Interviewer: The binder covers a mostly helical surface of an EthD domain-containing protein from leotiomyceta, along with a neighboring loop.

The target is: MATERQLVCLTILSYRRAEISEQSYRDYMLNTHAPLVGKLLEKYGVLQWTMSHNTSMTRPMTDALHDEQFIYTADYHSVVQFVLPDIECFAKMQEDPFYVDNIKPDHERFADTEKSKFMVGYYTKLMEDGQFLWPVAG

The starting design, an 89-residue minibinder, is: GVTLNELLEKNGGNLFDILMSFLLTRSRMHNEYFDLVIEVGSEDSEEAAAFKEELEESLFELREDFIEELKENGISEEAVEFFREKFEQ

Computed backbone of the complex, before any changes:
């Protein structure tokens, strides 16, 4: 059963448009898209926002992982996560005129949205800044 | 380091409005470039390269206009330098 502070995590698994370089994709997401939407996310109660970009520089890093459980890699170009107290926070943001007019159309320019996938899961933080957080809150 | 929220607290809603206008224009300029790249099929084409050069010139002018607008509206020197560094590349 959920605890008193059961947070959710919205995960978006995305591909860049094939025509857009990985540098243009990541640079735009971090330096134009992110600052454009960041305060809106704050307004609607998003608690954490992270991006992980799979690039030509990071893909070879998987070679350091030699365990037989680490054979197959995923090919998404980015994984974006939002931690929220309630998924309705994000849904309300999606109705905001600024989101509708500016943010939603912006996604289509750099991401292949037809291939994007998303999921919602319960969020539990077990490690922060090198410190193990056990037992879990609650 | 200095955070955006600290700068917004010190400079009020004028900073936020100026920043959002700048970012919307920056987004539009990039989206025009992305639309061309998608139309021609690659960032490697001669058309995309020429448009990229035009984009870079336009972004430079936009940054200079943004910095001047911040100064004209009495935004703190700390904030002006923060944004100069952030968008200088």

How do they meet?

Designer: Mainly through the binder's second helix, which runs from a nonpolar patch around the target's Pro35, Leu36 and Phe98, past Tyr28, Asp106 and Arg109, to the loop spanning Arg17 to Ser21. All structures and outcomes here are model predictions, with nothing measured experimentally. Each candidate carries mutations in the parent, the best design so far, and is compared with it.

Interviewer: Take Asn31→His with Ile38→Ala. Binder Asn31 hydrogen-bonds to target Asp106 and rests against Arg109, while binder Ile38 touches the target's Arg17 and Glu19.

Designer: The pair is predicted to strengthen binding and becomes the parent. His31 keeps those partners and adds a hydrogen bond to target Tyr28, while Ala38 touches only Glu19. The ring may bridge this polar cluster better, but neither mutation can be credited alone.

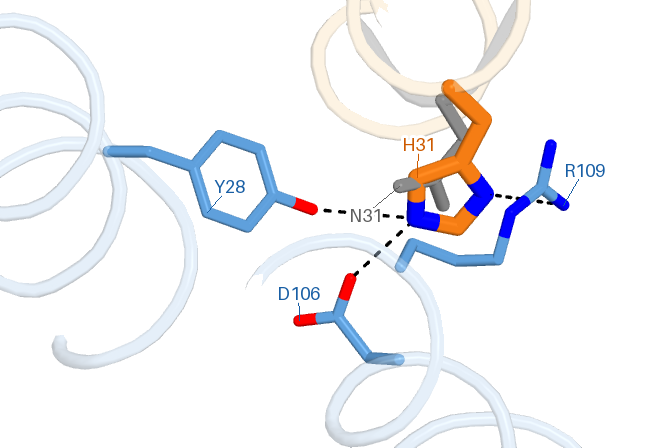
Binder Asn31→His beside target Tyr28, Asp106 and Arg109, with the old side chain gray, the new one orange and target residues blue. Each close-up shows one of several predicted models, with close polar atoms joined by dashes; some don't hold up in repeat predictions, and the text doesn't count them.

Interviewer: What about Leu8→Asp? That leucine, in the binder's first helix, lies against target Lys39.

Designer: Computed binding goes down sharply. Asp8 finds no lasting contact, despite its opposite charge. Leucine probably covers the lysine's hydrocarbon stem, which a short carboxylate cannot do.

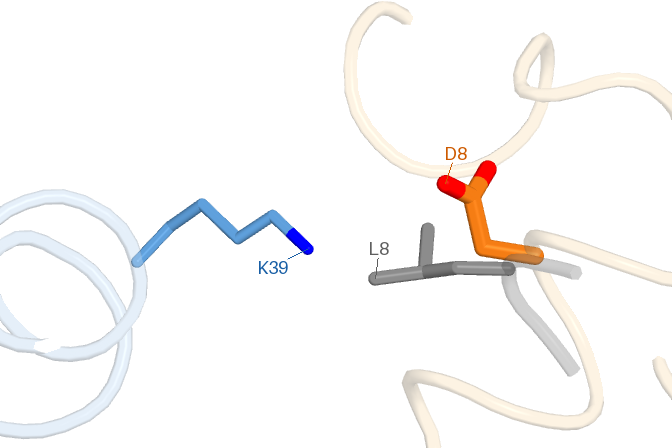
Binder Leu8→Asp near target Lys39.

Interviewer: Binder Phe34 sits against the target's Ile20, Tyr28 and Arg109. How does Phe34→Tyr fare?

Designer: It is disfavored by the calculation. Of those partners, Tyr34 keeps only Ile20. The added hydroxyl may not fit, shifting the ring away from the others.

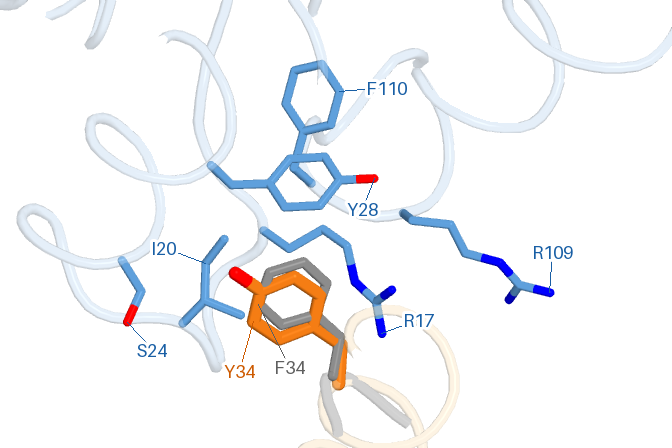
Binder Phe34→Tyr among target residues including Ile20, Tyr28 and Arg109.

Interviewer: And Glu43→Trp? This binder loop residue hydrogen-bonds to target Ser21 and Ser24, and its backbone pairs with that of Glu19.

Designer: That is predicted to weaken binding. Trp43 leans on the target's Glu19, Ile20 and Ser21, but the hydrogen bonds vanish, as does one between binder Ser27 and target Asp106. Bulk seems a poor substitute for a carboxylate that accepts bonds from serines.

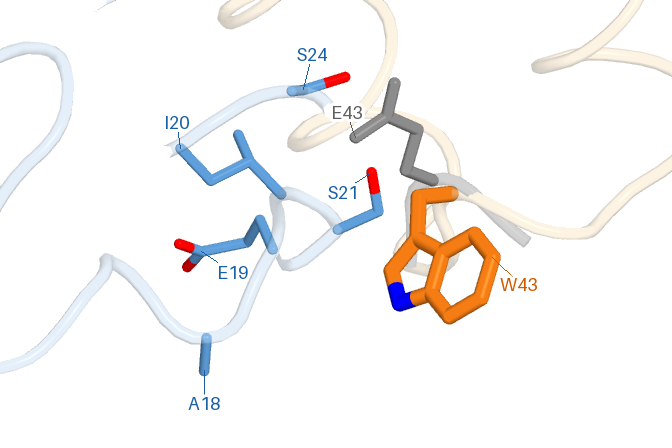
Binder Glu43→Trp beside target Glu19, Ile20, Ser21 and Ser24.

Interviewer: What happens with Leu23→Glu, where the binder's leucine meets target Pro35 and Leu36?

Designer: The calculation strongly disfavors it. Glu23 still touches both, but putting a charge against nonpolar residues is probably costly. Binder Arg26 also leaves target Thr32 and bonds to the backbone of the target's Asn31.

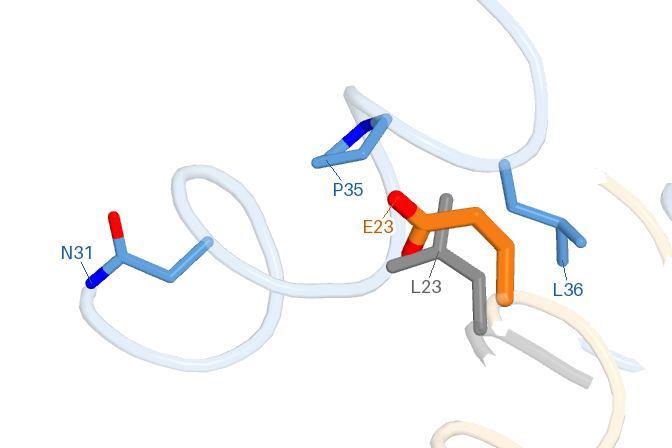
Binder Leu23→Glu by target Pro35 and Leu36.

Interviewer: Consider His30→Leu with His31→Asp. Binder His30 rests on target Tyr28, and binder His31 engages Tyr28, Asp106 and Arg109.

Designer: Together they bring a large drop in computed binding. Leu30 stays on Tyr28. Asp31 forms salt bridges with the target's Arg17 and Arg109 but gives up the bonds to Tyr28 and Asp106, and binder Asp35 loses its own bridge to Arg109. The new acid may compete for that arginine, though the leucine could share the blame.

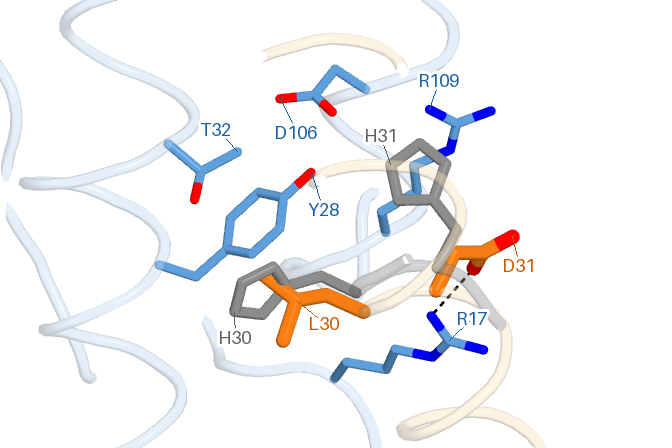
Binder His30→Leu and His31→Asp near target Arg17, Tyr28, Asp106 and Arg109.

Interviewer: How about Leu23→Met with Arg26→Trp? The binder's leucine covers target Pro35 and Leu36, and its arginine both lies against and hydrogen-bonds to Thr32.

Designer: This candidate is predicted to weaken binding. Met23 touches Thr32 and Pro35 but no longer Leu36, while Trp26 preserves the packing and the bond at Thr32. Uncovering Leu36 may matter, but the two effects can't be separated.

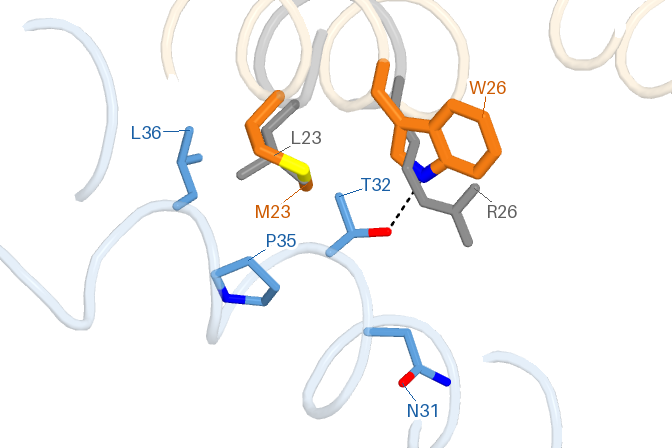
Binder Leu23→Met and Arg26→Trp near target Thr32, Pro35 and Leu36.

Interviewer: And Arg26→Val by itself, replacing that same partner of target Thr32?

Designer: Computed binding falls steeply. Val26 still touches Thr32, but its side chain cannot hydrogen-bond. Losing that bond is a likely cause, and valine is also a poor helix former.

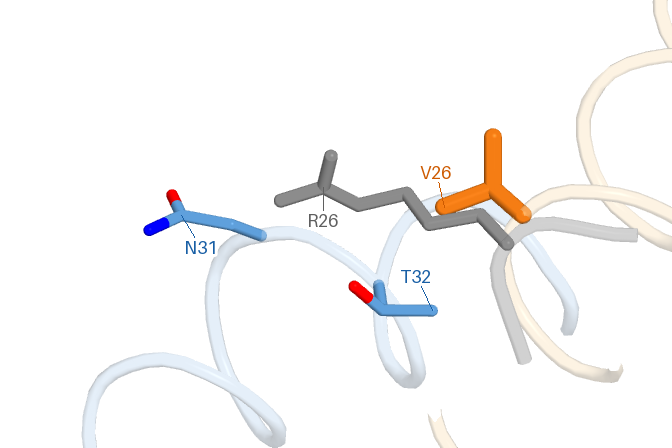
Binder Arg26→Val beside target Asn31 and Thr32.

Interviewer: Suppose Leu23→Ile accompanies Arg26→Leu, at the binder positions facing target Pro35, Leu36 and Thr32.

Designer: The combination is heavily disfavored by the calculation. Ile23 retains Pro35 and Leu36, and Leu26 rests on Thr32 without a hydrogen bond. That echoes the valine and suggests the bond matters, although isoleucine's branching could also contribute.

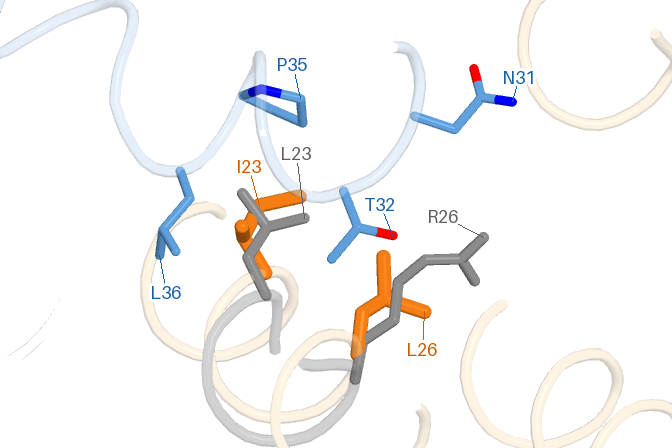
Binder Leu23→Ile and Arg26→Leu near target Thr32, Pro35 and Leu36.

Interviewer: Binder Asp35 makes a salt bridge with target Arg109. What does Asp35→Arg do?

Designer: It is predicted to weaken binding greatly. Arg35 settles on no target residue. The bridge is gone, and a positive charge near the target's arginines is probably repelled.

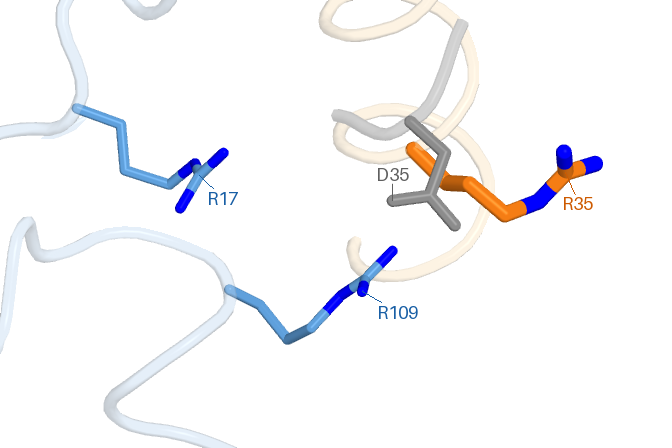
Binder Asp35→Arg near target Arg17 and Arg109.

Interviewer: What of Leu8→Val with Met20→Leu? Binder Leu8 lies on target Lys39, while binder Met20 only grazes Pro35 and Leu36.

Designer: Computed binding goes down. Leu20 picks up target Phe98, but Val8 no longer holds contact with Lys39. Like aspartate, valine may be too short there, though the pairing leaves the cause uncertain.

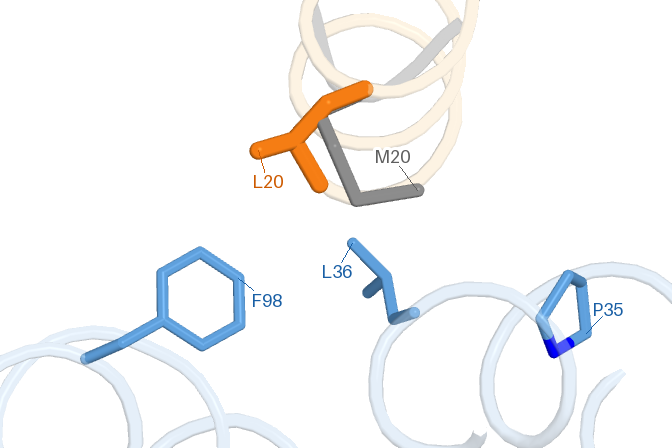
Binder Met20→Leu near target Pro35, Leu36 and Phe98.

Interviewer: Take Leu24→Arg with Glu43→Ala. Binder Leu24 nestles against target Leu36, Phe98 and Asn102, and binder Glu43 bonds to Glu19, Ser21 and Ser24.

Designer: The calculation disfavors this by a wide margin. Arg24 hardly reaches the leucine's partners, and Ala43 merely touches Ser21. Binder Met20 gains contact with Leu36 and Phe98, apparently without compensating. Either the lost nonpolar packing or the lost hydrogen bonds could be responsible.

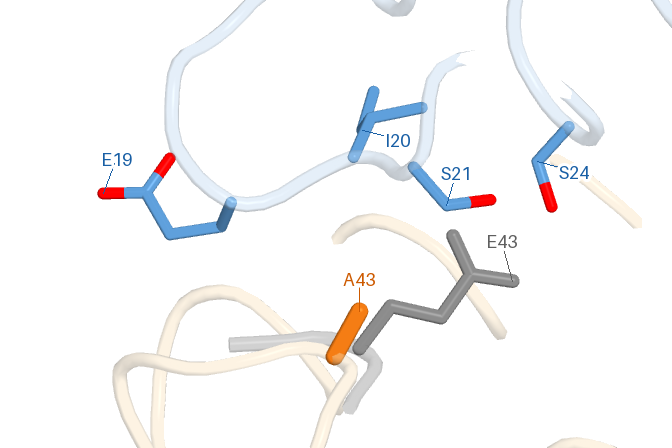
Binder Glu43→Ala beside target Glu19, Ser21 and Ser24.

Interviewer: And Phe16→Tyr with Arg26→Lys? The binder's phenylalanine rests on target Lys39, and its arginine bonds to Thr32.

Designer: Computed binding is essentially unchanged, so the parent stays. Tyr16 remains on Lys39. Lys26 keeps the bond to Thr32 and adds one to the backbone of target Asn31. Both seem to preserve the needed chemistry, unless opposing effects cancel.

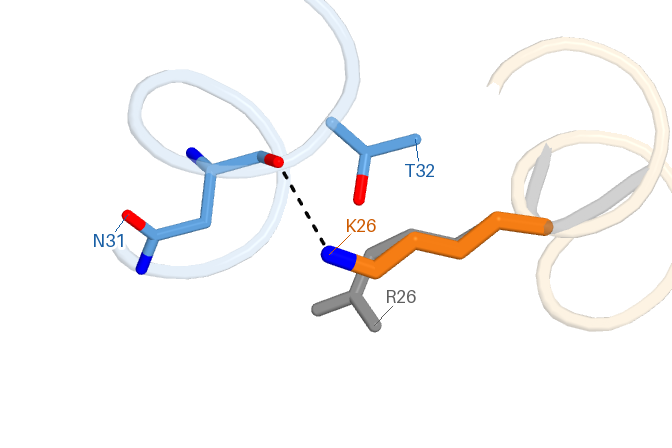
Binder Arg26→Lys beside target Asn31 and Thr32.

Interviewer: Binder Glu32, in the second helix, has no persistent contact with the target. What about Glu32→His?

Designer: The calculation shows no real preference, and the mutation isn't kept. His32 finds no partner either, which probably explains the indifference.

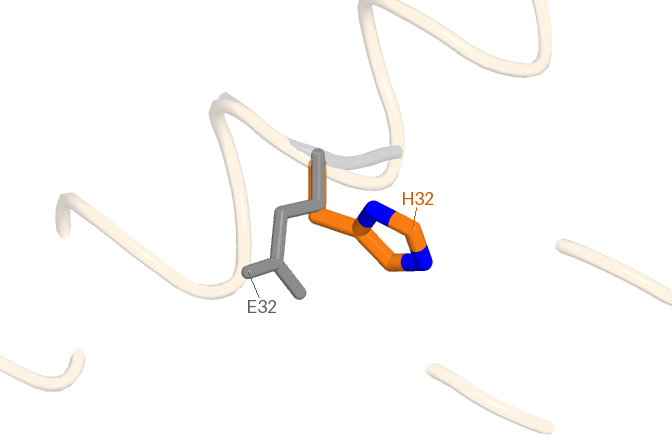
Binder Glu32→His, with no target residue close enough to draw.

Interviewer: How does His30→Phe fare, given that the binder's histidine lies on target Tyr28?

Designer: It is favored by the calculation, and this candidate becomes the parent. Phe30 stays on Tyr28, where a larger, less polar ring may pack better. Elsewhere, binder Met20 gains target Leu36 and Phe98, while binder Phe34 loses Arg109. The earlier leucine at position 30 came with His31→Asp, so we can't tell whether a ring is required.

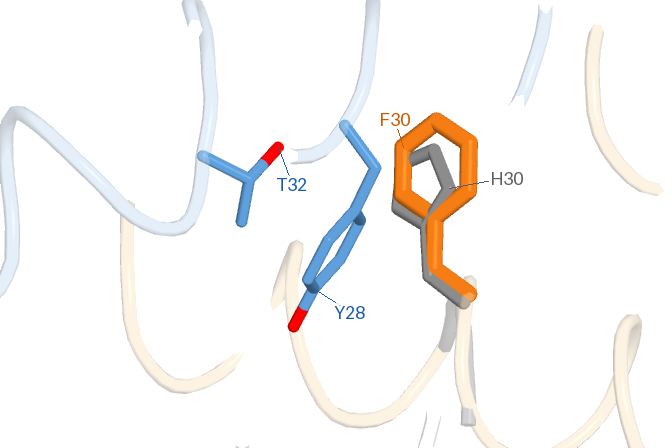
Binder His30→Phe beside target Tyr28 and Thr32.

Interviewer: And Glu43→Arg, replacing the binder residue that bonds to the target's Glu19 backbone, Ser21 and Ser24?

Designer: Computed binding drops drastically, and the model cannot place the binder with confidence, so there are no reliable new contacts to describe. Arginine's side chain cannot accept the serines' hydrogen bonds, a plausible shortcoming that also fits the tryptophan and alanine results.

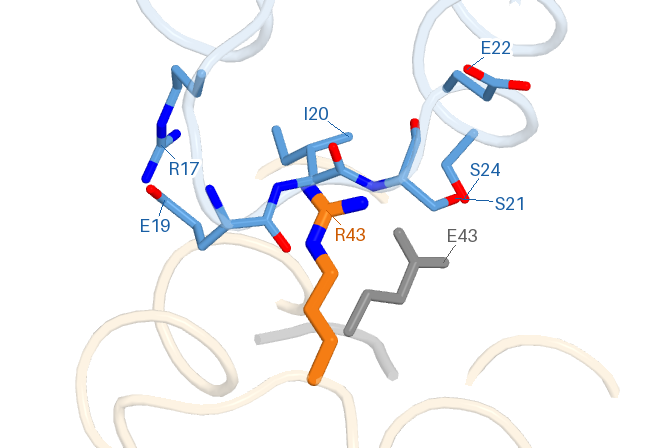
Binder Glu43→Arg, laid onto the parent's pose, near target Glu19, Ser21 and Ser24.

Interviewer: Which design comes out best overall?

Designer: The one carrying His30→Phe, Asn31→His and Ile38→Ala. It is predicted to bind far more strongly than the starting design, with a confidently modelled interface.

Its sequence is: GVTLNELLEKNGGNLFDILMSFLLTRSRMFHEYFDLVAEVGSEDSEEAAAFKEELEESLFELREDFIEELKENGISEEAVEFFREKFEQ

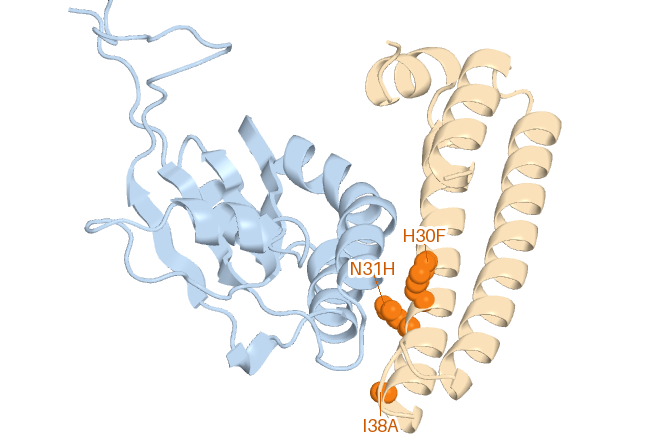
The final complex, with the target pale blue, the binder pale orange and side chains that differ from the start as orange spheres.

Interviewer: So what does this target want from a binder?

Designer: The predictions favor nonpolar packing held in place by specific polar contacts. Binder Leu8 and an aromatic ring at 16 cover target Lys39, while Leu23 and Leu24, helped by Met20, cover the patch around Leu36. Phenylalanines at binder positions 30 and 34 suit target Tyr28.

For the polar contacts, they favor a long hydrogen-bond donor, arginine or lysine, at binder position 26 for target Thr32. Binder His31, introduced alongside Ala38, links the target's Tyr28, Asp106 and Arg109. Binder Asp35 pairs with Arg109, and binder Glu43 holds Ser21 and Ser24.

On the binder, the predictions argue against short side chains at 8, charge at 23, purely hydrocarbon side chains at 26, tyrosine at 34, arginine at 35 and replacing the acid at 43. Arginine at 24 and aspartate at 31 also look unfavorable, though each appears only alongside another mutation.